The starting design is a 113-residue nanobody that sits across a helix and neighboring loop of a phosphoribosyltransferase domain-containing protein from unclassified Spirochaetota.

Target sequence: MNNLNISYEMYVELCHELLGRVGSARNEYKAILCPLRGGFFLSYFMSVHLDLPISYIEISSYAGKEQRRFQIGIRPELVDGKFLLCDDIFDSGNTIRQIHSMYPHVQFDTICLVSKIKDAGVTYGFLAEKDQWVDFWWEVM

Starting nanobody: DVQLQASGGGSVQAGGSLRLSCVASQNILSTYTMGWYRQVPGSQRERVALILASATDYAGSVEGRFTISRDNAKNSIYLQMNNLKPEDSAVYYCRANGPDDYWGQGTQVTVSS

This is the structural model for those sequences.
Amino acid sequence: MNNLNISYEMYVELCHELLGRVGSARNEYKAILCPLRGGFFLSYFMSVHLDLPISYIEISSYAGKEQRRFQIGIRPELVDGKFLLCDDIFDSGNTIRQIHSMYPHVQFDTICLVSKIKDAGVTYGFLAEKDQWVDFWWEVM
Amino acid sequence: DVQLQASGGGSVQAGGSLRLSCVASQNILSTYTMGWYRQVPGSQRERVALILASATDYAGSVEGRFTISRDNAKNSIYLQMNNLKPEDSAVYYCRANGPDDYWGQGTQVTVSS
């Protein structure tokens, strides 16, 4: 088992790398969209450094091996325009696709700290192996 | 288009040391997570060590024995491997993980009992 533990120090460096890649587009964004809870820490970092407000969406999936369902709590109204979608891990893309279907009139640039998929149209800080378990420093508190 | 060239492998007795080097053809060390991975034939590559800026990460099996470092002026990362064990025998690869994903060709490390 080859677990990857993202320390606070590694998280900070990944955040700065992502900031460097999206910072020039700051003026295109109306706000950040933060899927709770996973997106919170990257979203907060980007909000402070880009001076952008955060809209939160509570969305979680229940997945047995046969069926995937979504539970949606807080659901913001989003104005037309472009939003920066910030999440911790991009794995299957199912949650992101659900968000896109809920807001078909909104454009998103999507960033994440870790992706398990190359070439998925998501800007990521680190590409992990598909079967690699990833823990973030805040998950072990 | 980035080329990564790993070197410094060889044969040593158990308990010995080796230092691996990886040179990047472009200045990418400040923006990419650099790392060392190793592979035994028939197995998948496994993470050994990562470095991004001053932040480092090690696999549990090598922590305390291996040290990753970098020299930005030489576009290079290093892996100092101390107290080597036979199970450390593998081909060692360097990787640049970031906007793109680059791998070096690898260097053989063989540790005999």

All structures and changes in binding described here come from computation, not measurement. Residues are numbered sequentially along each chain, without an antibody numbering scheme.

On the helix, the binder's CDR2 residues Leu52, Ala53 and Ala55 cover target Glu9, Met10, Glu13 and Leu14, while binder Thr31 and Pro99 meet target Glu17 and Arg21, respectively. On the loop, binder Thr33, Leu50 and Asn97 gather around target Phe126. Binder Arg95 and Asn97 hydrogen-bond to the backbone of target Leu127, and binder Asp101 rests against that leucine. Framework Arg47 reaches the target's Asn3 and Leu4. Each variant is compared with the parent sequence, meaning the best design up to that point.

The swap Leu50→Ser, in CDR2, ranks far worse than the starting design. Leucine lies against the ring of target Phe126, whereas the serine variant cannot be placed on the target with confidence. A short, polar side chain probably leaves the aromatic surface poorly covered.

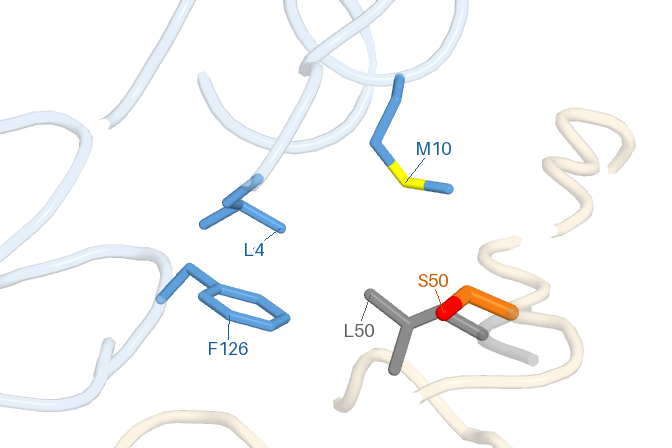
Leu50→Ser is shown with the old side chain in gray, the new one in orange, and target Leu4, Met10 and Phe126 in blue. Throughout, dashed lines are the polar contacts of just the one model drawn; the description keeps to bonds found in a majority of the models.

With Leu50→Lys, the nanobody is expected to be a much weaker binder. No reliable pose emerges to show what replaces the contact with target Phe126. Lysine has a long hydrocarbon stem, but its charged tip would likely be costly to shield from water here.

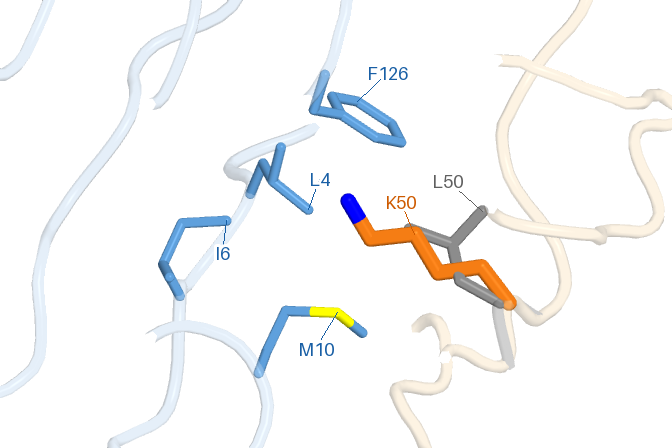
Leu50→Lys is overlaid on the earlier design's pose, beside target Leu4, Ile6, Met10 and Phe126.

Leu50→Arg is computed to be strongly unfavorable, so leucine stays. Arginine can stack on aromatic rings such as target Phe126, yet this variant has no dependable placement either. Taken together, serine, lysine and arginine suggest that the position needs nonpolar character, which length alone cannot supply.

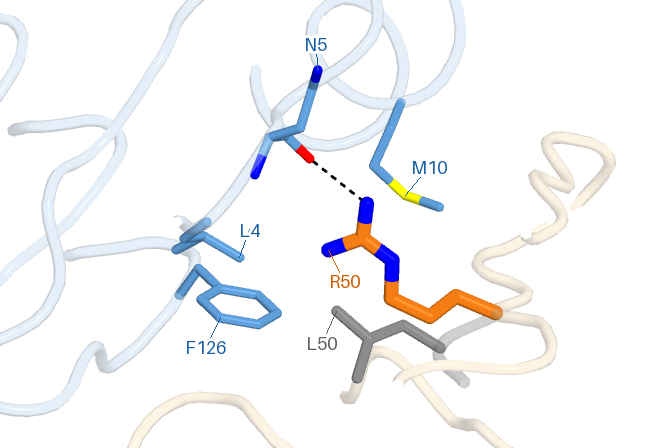
Leu50→Arg appears with target Leu4, Asn5, Met10 and Phe126.

In CDR3, Gly98→Leu ranks far worse than the parent sequence. The glycine only grazes target Arg21, Tyr124 and Gly125, and with leucine the binding arrangement becomes uncertain. The bulky side chain may overfill the gap and push its neighbors away from the target loop.

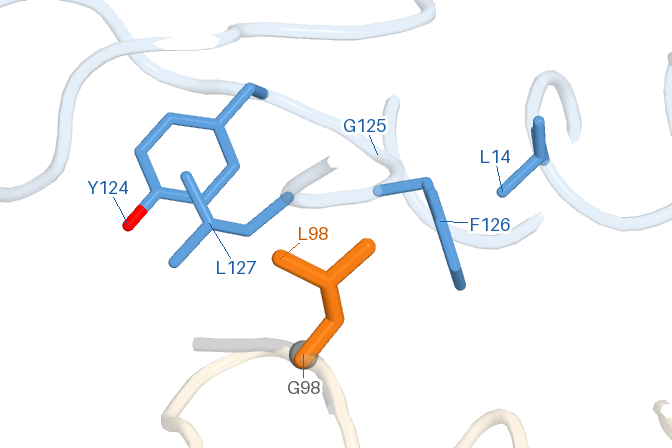
Gly98→Leu is drawn among target Leu14, Tyr124, Gly125, Phe126 and Leu127.

With Gly98→Ala, the modelled interface improves. The added methyl group settles against target Tyr124, apparently filling space that glycine leaves empty. Contacts also shift along the helix. Binder Thr31 stops packing against target Glu17, and binder Ala53 trades its packing against target Glu13 for a backbone hydrogen bond. Binder Ser54 now bonds to that glutamate through both backbone and side chain. The benefit could come from the local packing, these distant bonds or both. Ala98 is carried forward into the parent sequence.

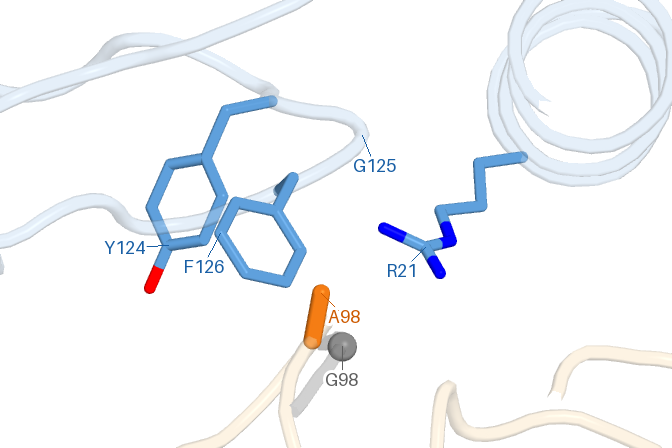
Gly98→Ala is shown beside target Arg21, Tyr124, Gly125 and Phe126.

Asp101→Arg, a charge reversal in CDR3, is computed to be highly unfavorable. Aspartate leans on target Leu127, while the arginine variant yields no trustworthy complex. Greater length or positive charge near the binder's own Arg95 might disturb the loop, but the contacts do not settle the cause.

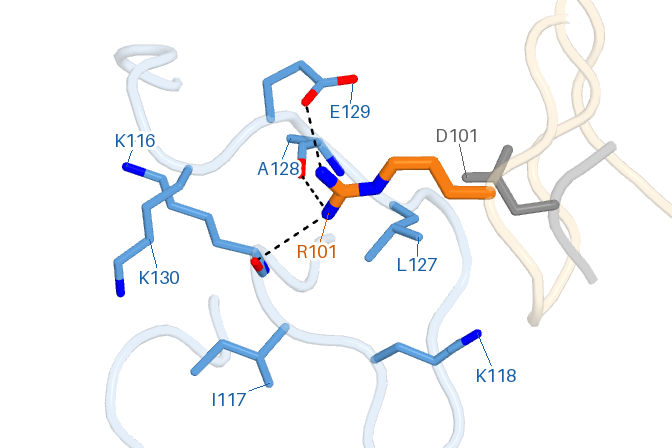
Asp101→Arg appears with nearby target residues, including Lys116, Lys118, Leu127, Glu129 and Lys130.

The Ala98→Asn variant is expected to be a far weaker binder than the parent sequence. Alanine's fit against target Tyr124 gives way to an unresolved pose. Asparagine is larger and brings an amide that needs hydrogen-bond partners, both plausible liabilities in a confined space.

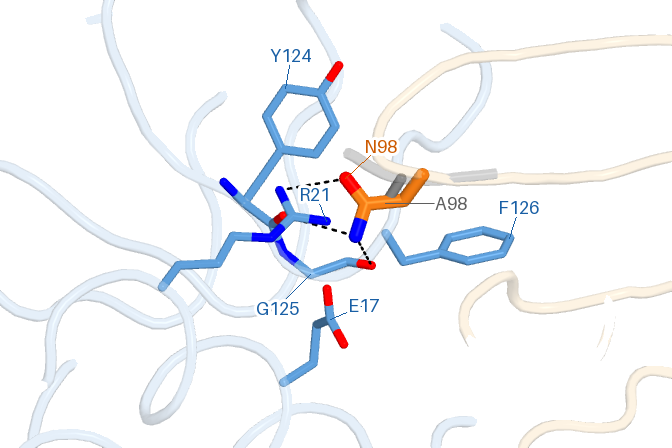
Ala98→Asn is drawn with target Glu17, Arg21, Tyr124, Gly125 and Phe126.

Next door in CDR3, Asn97→Ile ranks much worse. Asparagine both touches target Phe126 and Leu127 and hydrogen-bonds to the Leu127 backbone. Isoleucine offers nonpolar surface, but its side chain cannot make that bond, which may be why no convincing placement is found.

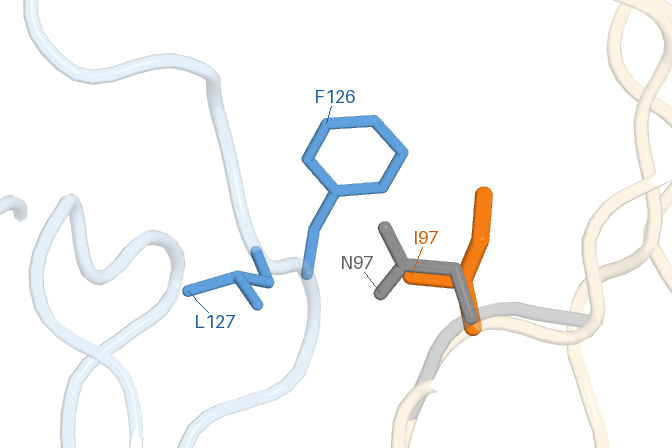
Asn97→Ile is shown next to target Phe126 and Leu127.

Asn97→Lys is computed to be very unfavorable as well, and its pose is uncertain. Lysine can donate hydrogen bonds, but its charged group lies farther out than asparagine's amide. Both swaps at this position are consistent with a need for a compact polar group at the right distance from the backbone of target Leu127.

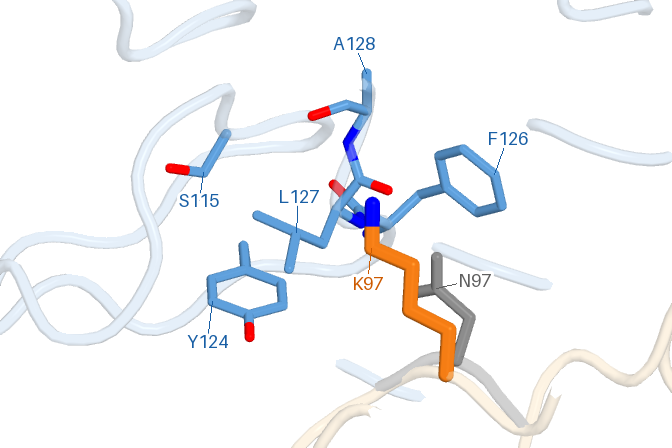
Asn97→Lys is superimposed on the earlier design's pose, with target Ser115, Tyr124, Phe126, Leu127 and Ala128.

In CDR1, Ser30→Leu makes the modelled interface deteriorate. Serine only brushes target Glu17 and leucine does no more, so the extra nonpolar surface finds no real partner. Meanwhile, binder Ala53 and Ser54 lose their hydrogen bonds to target Glu13, and Ala53 returns to simple packing. That loss may account for the result, although the local contacts do not reveal how it arises.

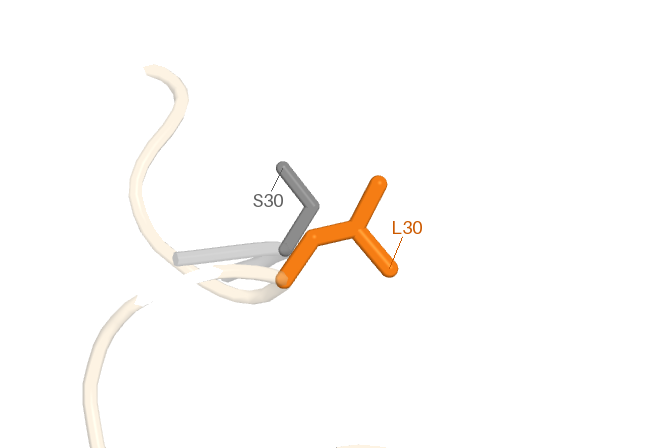
Ser30→Leu is shown with no target residue near enough to be drawn.

The CDR3 swap Pro99→Asp ranks far worse. In the parent sequence, proline rests on target Arg21 and its backbone hydrogen-bonds to target Tyr124. Aspartate keeps both interactions and adds a salt bridge to Arg21, packing against target Thr123 and a bond to the Tyr124 backbone. However, binder Ala53 and Ser54 again lose their bonds to target Glu13. Proline's rigidity may help hold CDR3 in shape, and the new charge pair may not repay the cost of removing water from a carboxylate. Extra local contacts need not make a better design.

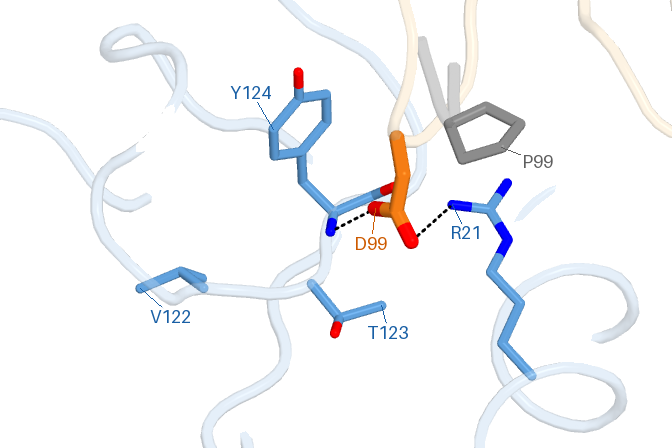
Pro99→Asp appears beside target Arg21, Val122, Thr123 and Tyr124.

Arg95→Lys, at the base of CDR3, is expected to give a much weaker binder despite conserving the charge. Arginine hydrogen-bonds to the backbone of target Leu127, and the lysine variant cannot be positioned reliably. The reach and flat, multi-donor shape of the guanidinium group probably matter here.

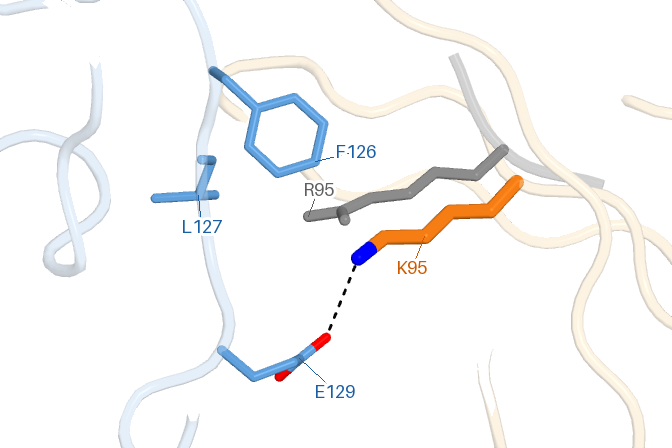
Arg95→Lys is drawn with target Phe126, Leu127 and Glu129.

With Ser54→Asp in CDR2, the modelled interface deteriorates sharply. Serine holds target Glu13 through its hydroxyl and backbone, whereas aspartate keeps no consistent contact with the target. The flanking binder residues Ala53 and Ala55 also lose their backbone bonds to Glu13, though Ala53 packs against it instead. Replacing a hydrogen-bond donor with a negative charge likely repels the glutamate from this turn.

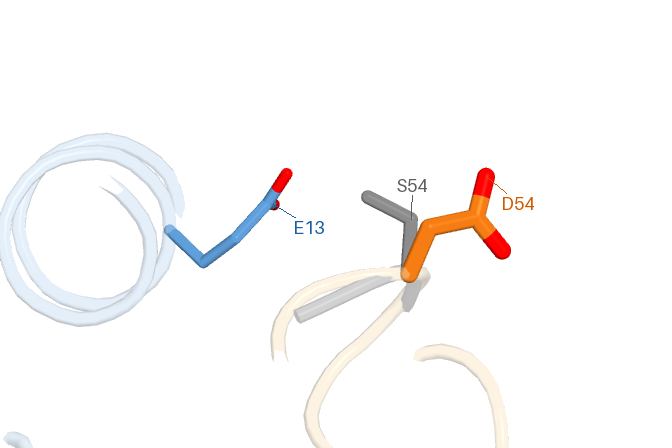
Ser54→Asp is shown alongside target Glu13.

Ala98→Thr is computed to be strongly unfavorable. Although larger than alanine, threonine makes only glancing contact with target Tyr124. The backbone of binder Asp100 gains a hydrogen bond to target Lys118, but binder Ala53 and Ser54 give up theirs to target Glu13. Read alongside leucine and asparagine, this suggests that position 98 has room for a methyl group and little more.

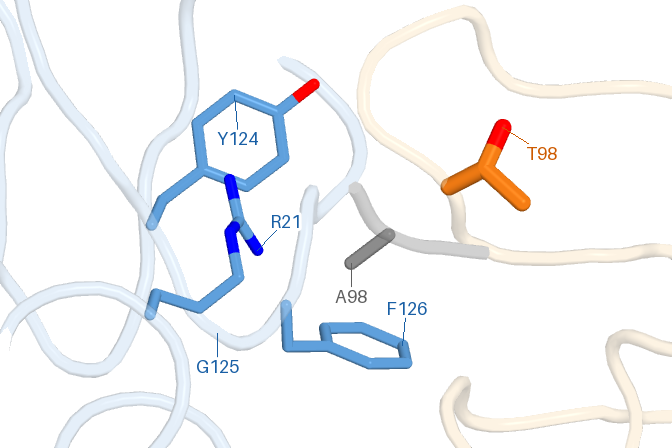
Ala98→Thr appears among target Arg21, Tyr124, Gly125 and Phe126.

Leu52→Met, in CDR2, ranks better than the parent sequence and is kept. Methionine lies against the same target residues as leucine: Met10, Glu13 and Leu14. The contacts alone therefore do not explain the gain, though a flexible, unbranched side chain may follow the helix surface more closely while staying nonpolar.

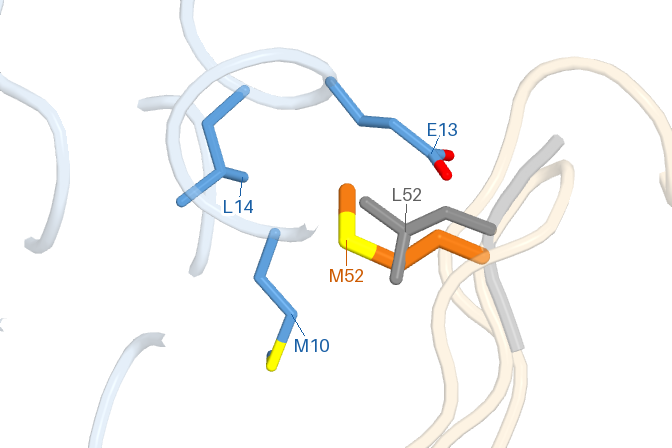
Leu52→Met is drawn against target Met10, Glu13 and Leu14.

The best design overall combines Gly98→Ala and Leu52→Met. It ranks far better than the starting nanobody, and its interface is predicted with confidence.

Final nanobody: DVQLQASGGGSVQAGGSLRLSCVASQNILSTYTMGWYRQVPGSQRERVALIMASATDYAGSVEGRFTISRDNAKNSIYLQMNNLKPEDSAVYYCRANAPDDYWGQGTQVTVSS

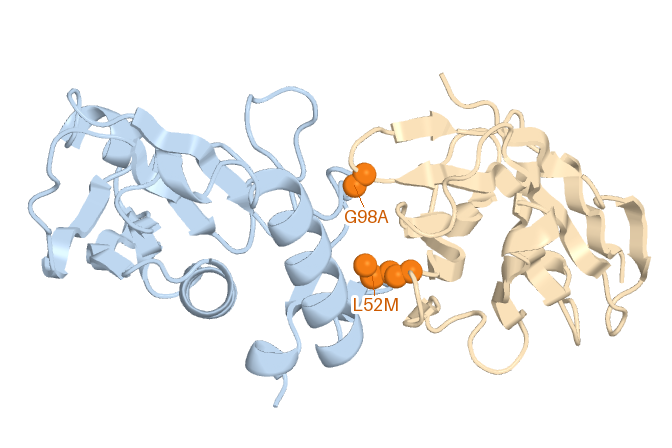
The whole final complex is shown with the target in pale blue, the binder in pale orange, and the binder's Met52 and Ala98 side chains as orange spheres.

The predictions favor a binder that engages both the target's helix and its Tyr124 to Leu127 loop. At the loop, they favor nonpolar Leu50 beside Thr33 to cover target Phe126, with Arg95 and Asn97 supplying hydrogen bonds to the backbone of target Leu127. In the final model, binder Arg45 and Arg95 also form salt bridges with target Glu129. Alanine suits position 98 best among the residues tried, and Pro99 and Asp101 are worth keeping, although each is compared with only a single alternative. At the helix, the preference is for a flexible, nonpolar methionine at binder position 52, followed by an Ala53, Ser54 and Ala55 turn that offers backbone and hydroxyl hydrogen bonds to target Glu13.

The same predictions argue against polar or charged side chains at binder position 50, residues larger than alanine at 98, aspartate at 54 or 99, arginine at 101, nonpolar bulk at 30, and swaps that alter the hydrogen-bonding groups at 95 and 97. They also favor keeping the bonds around target Glu13 intact: several variants that rank worse lose them even when the swap lies in another loop.